# Side chains at a minibinder's interface with a glyoxalase-like protein

Our target is a glyoxalase-like domain-containing protein from Actinomycetes.

Target sequence: MSGDATAGLADLFERVTVMHATDRWADLAEDLIATLGTPKFSDDNAWAAWETLSLSDETDGPTWSLLARTSDLDAVATRAETLGWTVGEQEDGGHETRLPLRGPSGLAVIAYARRS

Starting binder: SEEIRRLIEAAYEAGDEQFFSAVFRHLKRRLAAARARGESGAEEEELMRELEEKYQEFLERMAAEERREREEEQ

Here is the predicted structure of the unmutated complex.
């Protein structure tokens, strides 16, 4: 196979964490504090983040996903399409724009970039 | 209100836009709940304005950091 390598998504991401969405947020946050320590950010009811894991109460989306920060959602969308990924619609997440992605194996990725 | 202002500062210090969105969603939920109880929600609206002001400071910080990084690469 000759062809130039199809570049992956990783070099477009500045940071990737695991995100877990749960309807038992408070109980799980307590357990995560006991095991991971003080989160770097927590609103104490719906969103908390540690170095590698974010905990969300947004259960209308995927239960587990990778949360991936980027400076260029258009590049992510284009590259993901080239790789055969499913690219969803950009969504307003408040202070960031979100781009849901799903890999061929079913892996959920939520790419996001700050809204300017 | 002091708690929310602390969260706004925490989002700024953590340096990721996702945390500003988390505070905003929290305030939206509080505003909706206040209005469902027949309250005006004025405090929540004021805090949302404060959040947006801090977010603009965050955007300026990010732009300045990106400019410095480009200059160092040259």
């Amino acid at each position: 196979m000759s062809g130039d390598a199809t570049a992956g998504l990783a070099d477009l991401f500045e940071r990737v964490t695991v995100m877990h969405a749960t309807d038992r947020w408070a109980d799980l946050a307590e357990d995560l504090i006991a095991t991971l320590g003080t989160p770097k950010f927590s609103d104490d009811n719906a969103w908390a983040a540690w170095e590698t894991l974010s905990l969300s109460d947004e259960t209308d989306g995927p239960t587990w996903s990778l949360l991936a920060r980027t400076s260029d959602l258009d590049a992510v969308a284009t590259r993901a399409e080239t790789l055969g990924w499913t690219v969803g619609e950009q969504e307003d997440g408040g202070h960031e724009t979100r781009l849901p992605l799903r890999g061929p194996s079913g892996l959920a990725v939520i790419a996001y970039a700050r809204r300017s | 209100s002091e708690e929310i202002r602390r969260l706004i500062e925490a989002a700024y210090e953590a340096g990721d836009e996702q945390f500003f969105s988390a505070v905003f969603r929290h305030l939206k939920r509080r505003l909706a709940a206040a209005r469902a109880r027949g309250e005006s929600g004025a405090e929540e609206e004021e805090l949302m304005r404060e959040l947006e002001e801090k977010y603009q400071e965050f955007l300026e910080r990010m732009a300045a950091e990106e400019r410095r990084e480009r200059e160092e690469e040259q």

Every structure here, and every effect on binding, comes from a prediction model rather than an experiment.

## Around the target's His95 and Arg69

We begin with Ser21→Leu + Val23→Ala in the binder's helix 2, and predicted binding is greatly reduced. In the parent, our starting design, Ser21 hydrogen-bonds to target Gly93, His95 and Glu96, while Val23 rests against target Phe41. Leucine has no hydroxyl and alanine has less reach, so either could be responsible. The mutant has no reliable placement to inspect.

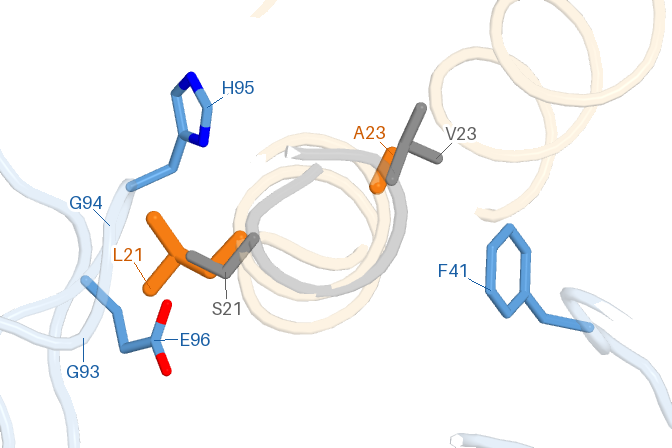
Ser21→Leu + Val23→Ala overlaid on the parent's pose near target Phe41, His95 and Glu96, with old side chains gray, new ones orange and target residues blue. These views use one predicted model apiece and draw its polar contacts as dashes; some don't hold up in repeat predictions, and the text doesn't count them.

Asp16→Leu + Glu66→Lys is predicted to be strongly deleterious, and the binder's position becomes uncertain. Asp16, in the loop before helix 2, normally pairs with target Arg69 and hydrogen-bonds to target Tyr112. Glu66, on helix 3, pairs with target Arg114. Removing both acids probably suits this basic patch poorly.

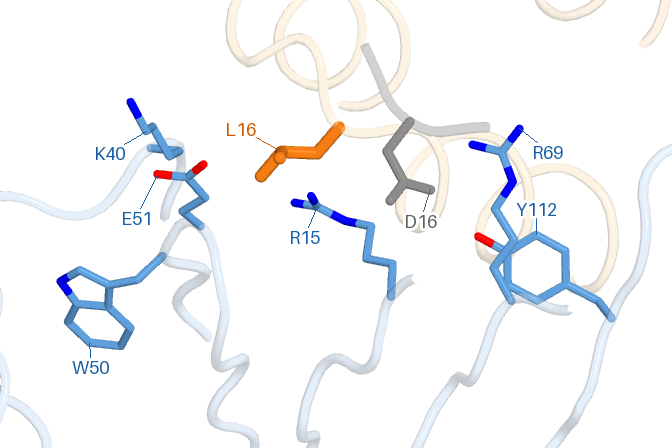
Asp16→Leu near target Arg15, Arg69 and Tyr112.

With Arg29→Glu + Leu59→Tyr, predicted binding is sharply reduced, again without a dependable pose. The charge reversal replaces the salt-bridge partner of target Asp57 with another acid. Tyrosine adds bulk where leucine only grazes target Arg114, Arg115 and Ser116. We cannot separate the two effects.

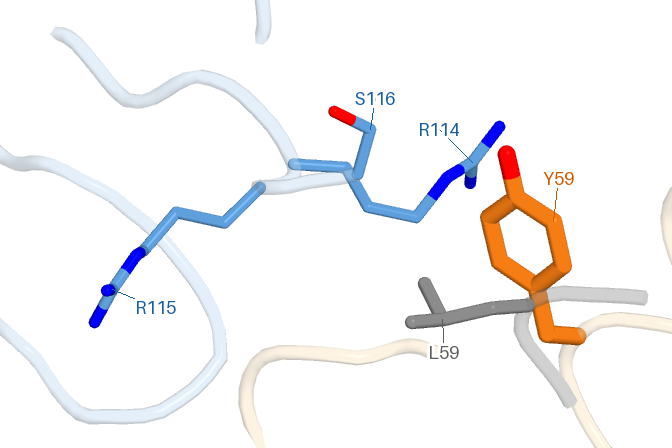
Leu59→Tyr beside target Arg114, Arg115 and Ser116.

Next comes Glu17→Gly + Phe58→Met, and predicted binding is much reduced. The parent's Glu17 pairs with target Arg69 and lies against target Glu96, Tyr112, Ala113 and Arg114; binder Phe58 is peripheral. Glycine gives up that packing and may loosen helix 2, though the model offers no trustworthy complex to check.

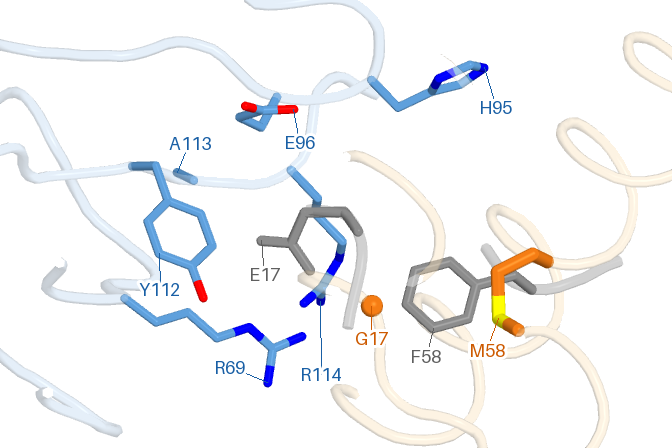
Glu17→Gly + Phe58→Met overlaid on the parent's pose near target Arg69, Glu96 and Arg114.

## Along the target's Glu58, Trp47 and Phe41

Arg25→Val + Glu66→Val is predicted to be highly deleterious. The salt bridges to target Glu58 and Arg114, respectively, disappear, and neither valine keeps a consistent contact. Binder Glu17 picks up Arg114, but links to target Trp47, Asn45 and Asp57 also go. Short, nonpolar side chains seem a poor match for these charged partners.

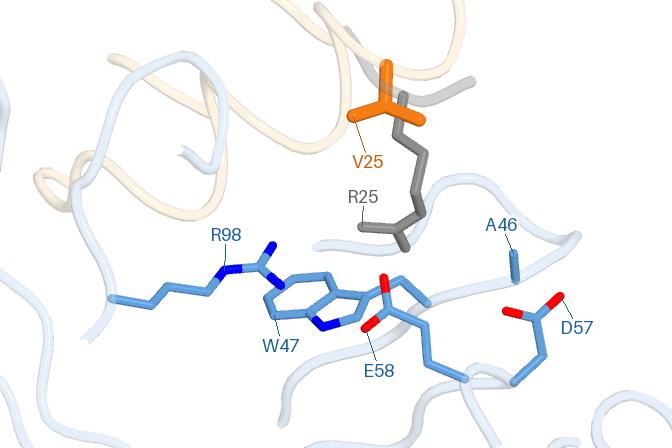
Arg25→Val near target Asp57, Glu58 and Arg98.

For Phe19→Ile + Leu51→Thr, predicted binding is heavily reduced and no clear docking emerges. Phe19 lies against target Phe41, Trp47 and Ala49, and Leu51 against target His95. Both replacements branch close to the backbone and may fit these surfaces awkwardly, but that is conjecture.

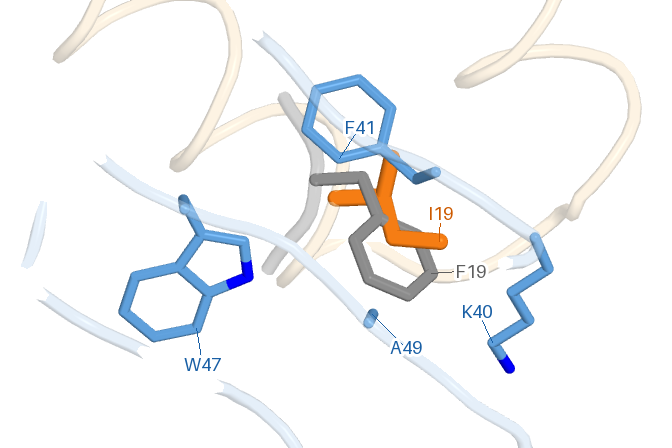
Phe19→Ile beside target Phe41, Trp47 and Ala49.

Ala22→His + Leu51→Tyr is also predicted to be strongly deleterious. Yet His22 keeps alanine's contacts with target Phe41 and Trp47 and hydrogen-bonds to target Asp43, while Tyr51 adds a hydrogen bond to its existing partner, target His95. Binder Glu17 does lose some packing, but the contacts hardly explain so large a drop.

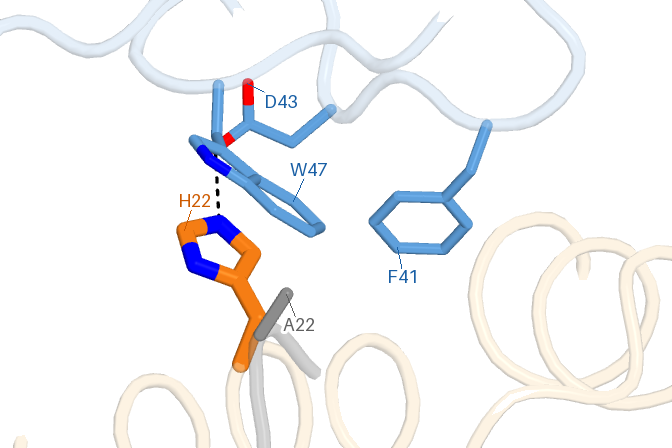
Ala22→His among target Phe41, Asp43 and Trp47.

## The target's arginines and the polar rim

Take Asp16→Val + Met62→Gln: predicted binding is greatly reduced, with no credible pose. Valine cannot reproduce aspartate's polar bonds to target Arg69 and Tyr112, and glutamine alters a side chain that leans on target Arg114. Suspicion falls on position 16, changed here as in an earlier weakened mutant, but never alone.

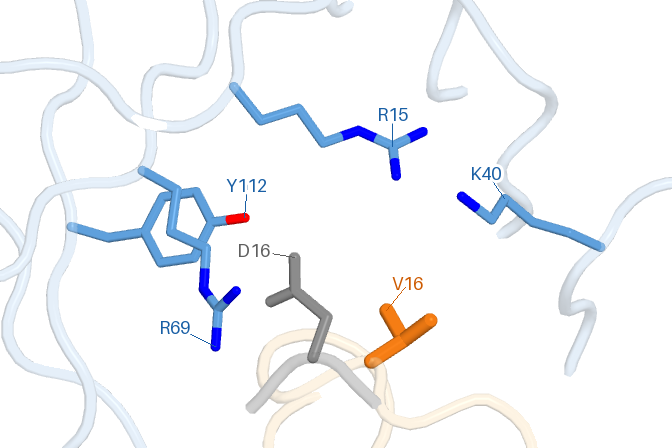
Asp16→Val overlaid on the parent's pose near target Arg15, Arg69 and Tyr112.

Under Glu17→Asp + Leu59→Phe, predicted binding is reduced. Asp17 keeps the salt bridge to target Arg69 and adds another to target Arg114, against which Phe59 now packs. However, the shorter acid leaves target Glu96, Tyr112 and Ala113, and binder Tyr55 loses its bond to the backbone of target Arg115. Extra charge pairing apparently does not compensate.

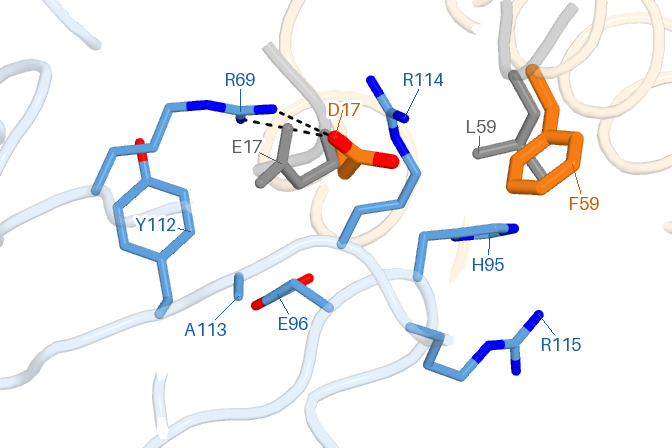
Glu17→Asp + Leu59→Phe near target Arg69, Glu96 and Arg114.

Asp16→Glu + Glu17→Arg is predicted to be severely deleterious, leaving the binding mode unresolved. Both original acids pair with target Arg69. Now one is longer and the other is replaced by a positive charge, which target Arg69 and Arg114 may repel.

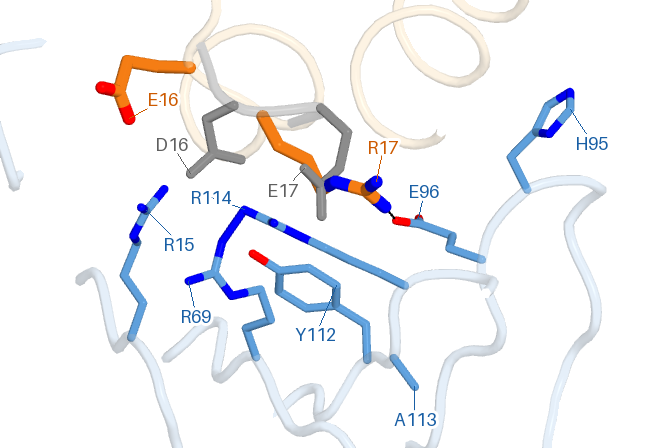
Asp16→Glu + Glu17→Arg near target Arg15, Arg69 and Arg114.

When we make Gly15→Gln + Glu52→Leu, predicted binding is markedly reduced, and the model cannot settle on a complex. Gly15 scarcely reaches target Arg69, but its flexibility may help the binder's loop turn. On helix 3, leucine cannot supply Glu52's hydrogen bond to target His95.

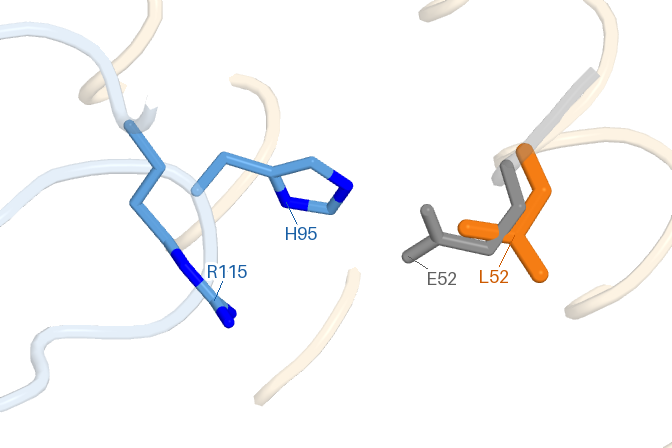
Glu52→Leu beside target His95 and Arg115.

Arg25→Lys + His26→Met is predicted to be deleterious. Lysine preserves the salt bridge to target Glu58, while methionine trades a hydrogen bond to target Asn45 for packing against target Asp43. Binder Gln18 and Ser21 also lose bonds, to target Trp47 and the His95 backbone. Position 26 may prefer a polar side chain.

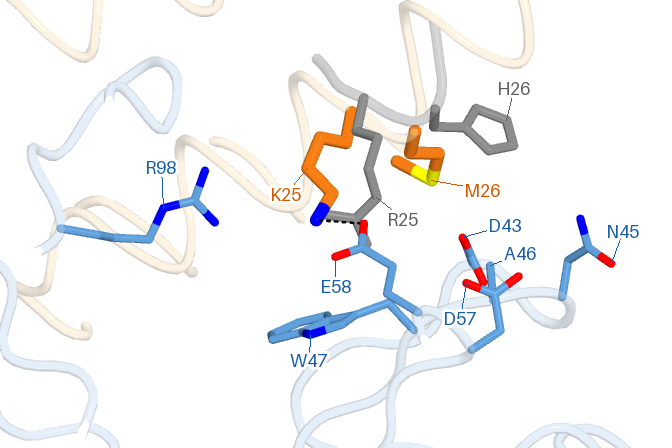
Arg25→Lys + His26→Met near target Asp43, Asn45 and Glu58.

Predicted binding is substantially reduced by Glu17→Trp + Phe58→Tyr. Tryptophan touches the same target residues as glutamate, without its polar bonds, and Tyr58 stays peripheral. The binder's Asp16 and Gln18 lose their hydrogen bonds to target Tyr112 and Trp47, suggesting that the large ring disturbs its neighbors.

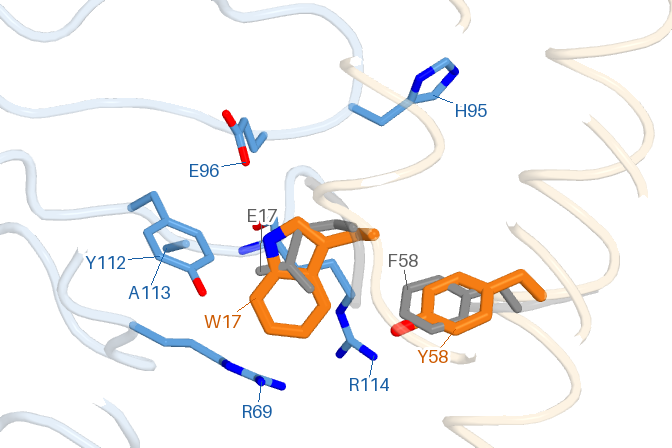
Glu17→Trp + Phe58→Tyr near target Arg69, Tyr112 and Arg114.

## Helix 2 against the target's strands

With Phe19→Asn + Met62→Glu, predicted binding is improved. Asn19 gives up target Ala49 but still meets target Phe41, and it hydrogen-bonds to target Trp47 instead of packing on it. Glu62 keeps methionine's contact with target Arg114 and adds a salt bridge. Binder Gln18 also gains contacts with target Leu67 and Arg98. Either substitution could account for the gain, and this mutant becomes the parent.

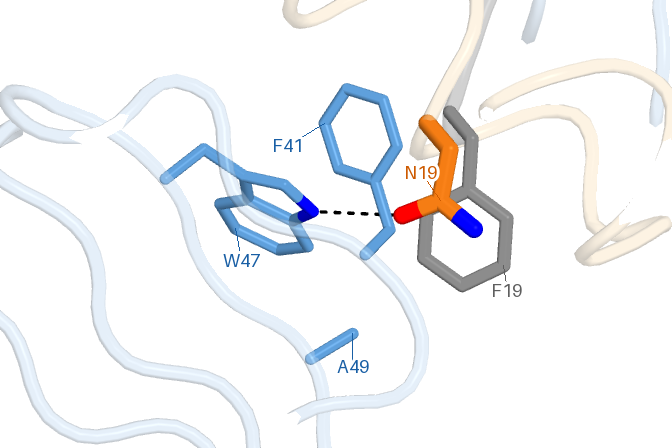
Phe19→Asn beside target Phe41, Trp47 and Ala49.

On that parent, Gln18→Phe + Phe20→Tyr is predicted to be deleterious. Phe18 covers much the same surface as glutamine, including target Trp47, Leu67 and Tyr112, but cannot hydrogen-bond to target Arg98. Tyr20 simply keeps the contact with target His95. Binder Glu17 and Phe24 lose contacts too, so added bulk may unsettle helix 2. We keep the parent.

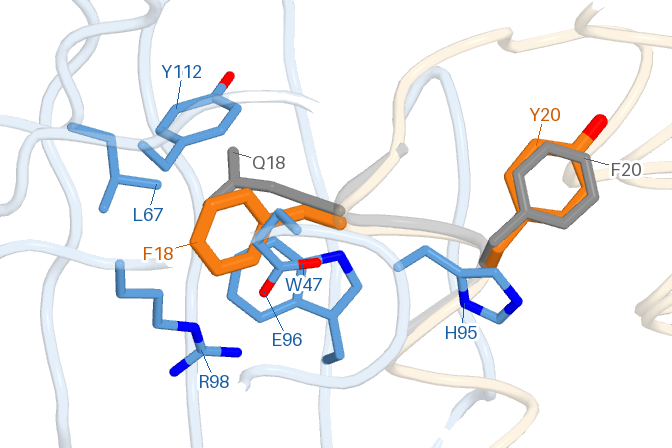
Gln18→Phe + Phe20→Tyr near target Trp47, His95 and Arg98.

Glu17→Pro + His26→Arg is predicted to be beneficial. Pro17 surrenders the salt bridge to target Arg69 and nestles against target His95, Glu96 and Arg114, while binder Glu62 takes over Arg69. Proline often suits the start of a helix and may steady this one. Where His26 now only brushes target Asn45, arginine hydrogen-bonds to it and to the backbone of target Asp43. The gain belongs to the pair, and comes despite binder Gln18 losing its bond to target Arg98 and binder Arg29 its bridge to target Asp57.

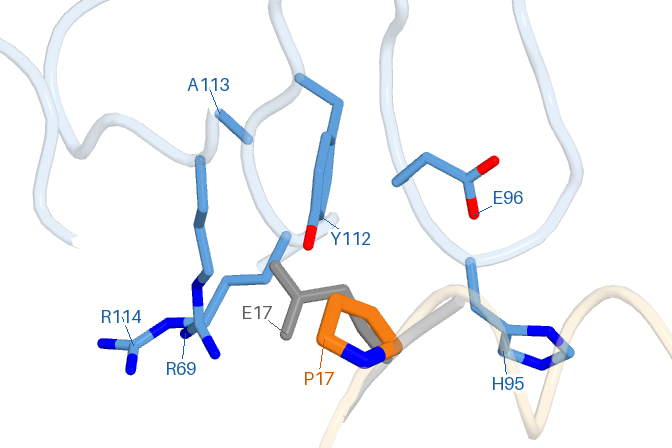
Glu17→Pro near target Arg69, His95, Glu96 and Arg114.

## The whole interface

That last mutant is our best design, carrying Glu17→Pro + Phe19→Asn + His26→Arg + Met62→Glu. Its predicted binding is greatly improved over the start, and its interface is modelled with confidence.

Final binder: SEEIRRLIEAAYEAGDPQNFSAVFRRLKRRLAAARARGESGAEEEELMRELEEKYQEFLEREAAEERREREEEQ

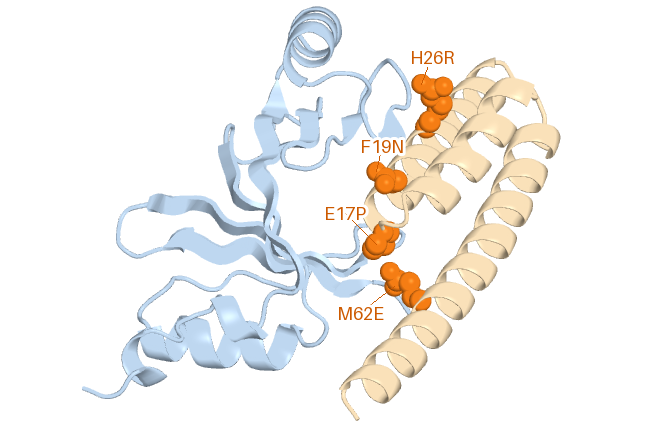
The final complex, with the target pale blue, the binder pale orange and side chains that differ from the start as orange spheres.

So what does this target want? Since every mutant changes two positions, our preferences are inferences. The predictions favor nonpolar cover for target Phe41, from binder Leu7, Ala10, Ala11 and Val23, and for target His95, from binder Phe20, Phe24, Leu51 and Tyr55. Binder Ser21, Glu52 and Tyr55 add hydrogen bonds around His95.

At the start of helix 2, they favor aspartate at 16, proline at 17, and modest amides at 18 and 19, which hydrogen-bond to target Tyr112 and Trp47. Farther out, they favor complementary chemistry: binder Arg25 facing target Asp57 and Glu58, binder Arg26 donating hydrogen bonds to the target's Asp43–Asn45 loop, and acids at binder 62 and 66 facing target Arg114.

They disfavor nonpolar replacements for the charged residues at binder 16, 25, 52 and 66, charge reversals, and large rings at 17, 18 or 22. And as those rings suggest, touching more of the target need not improve predicted binding.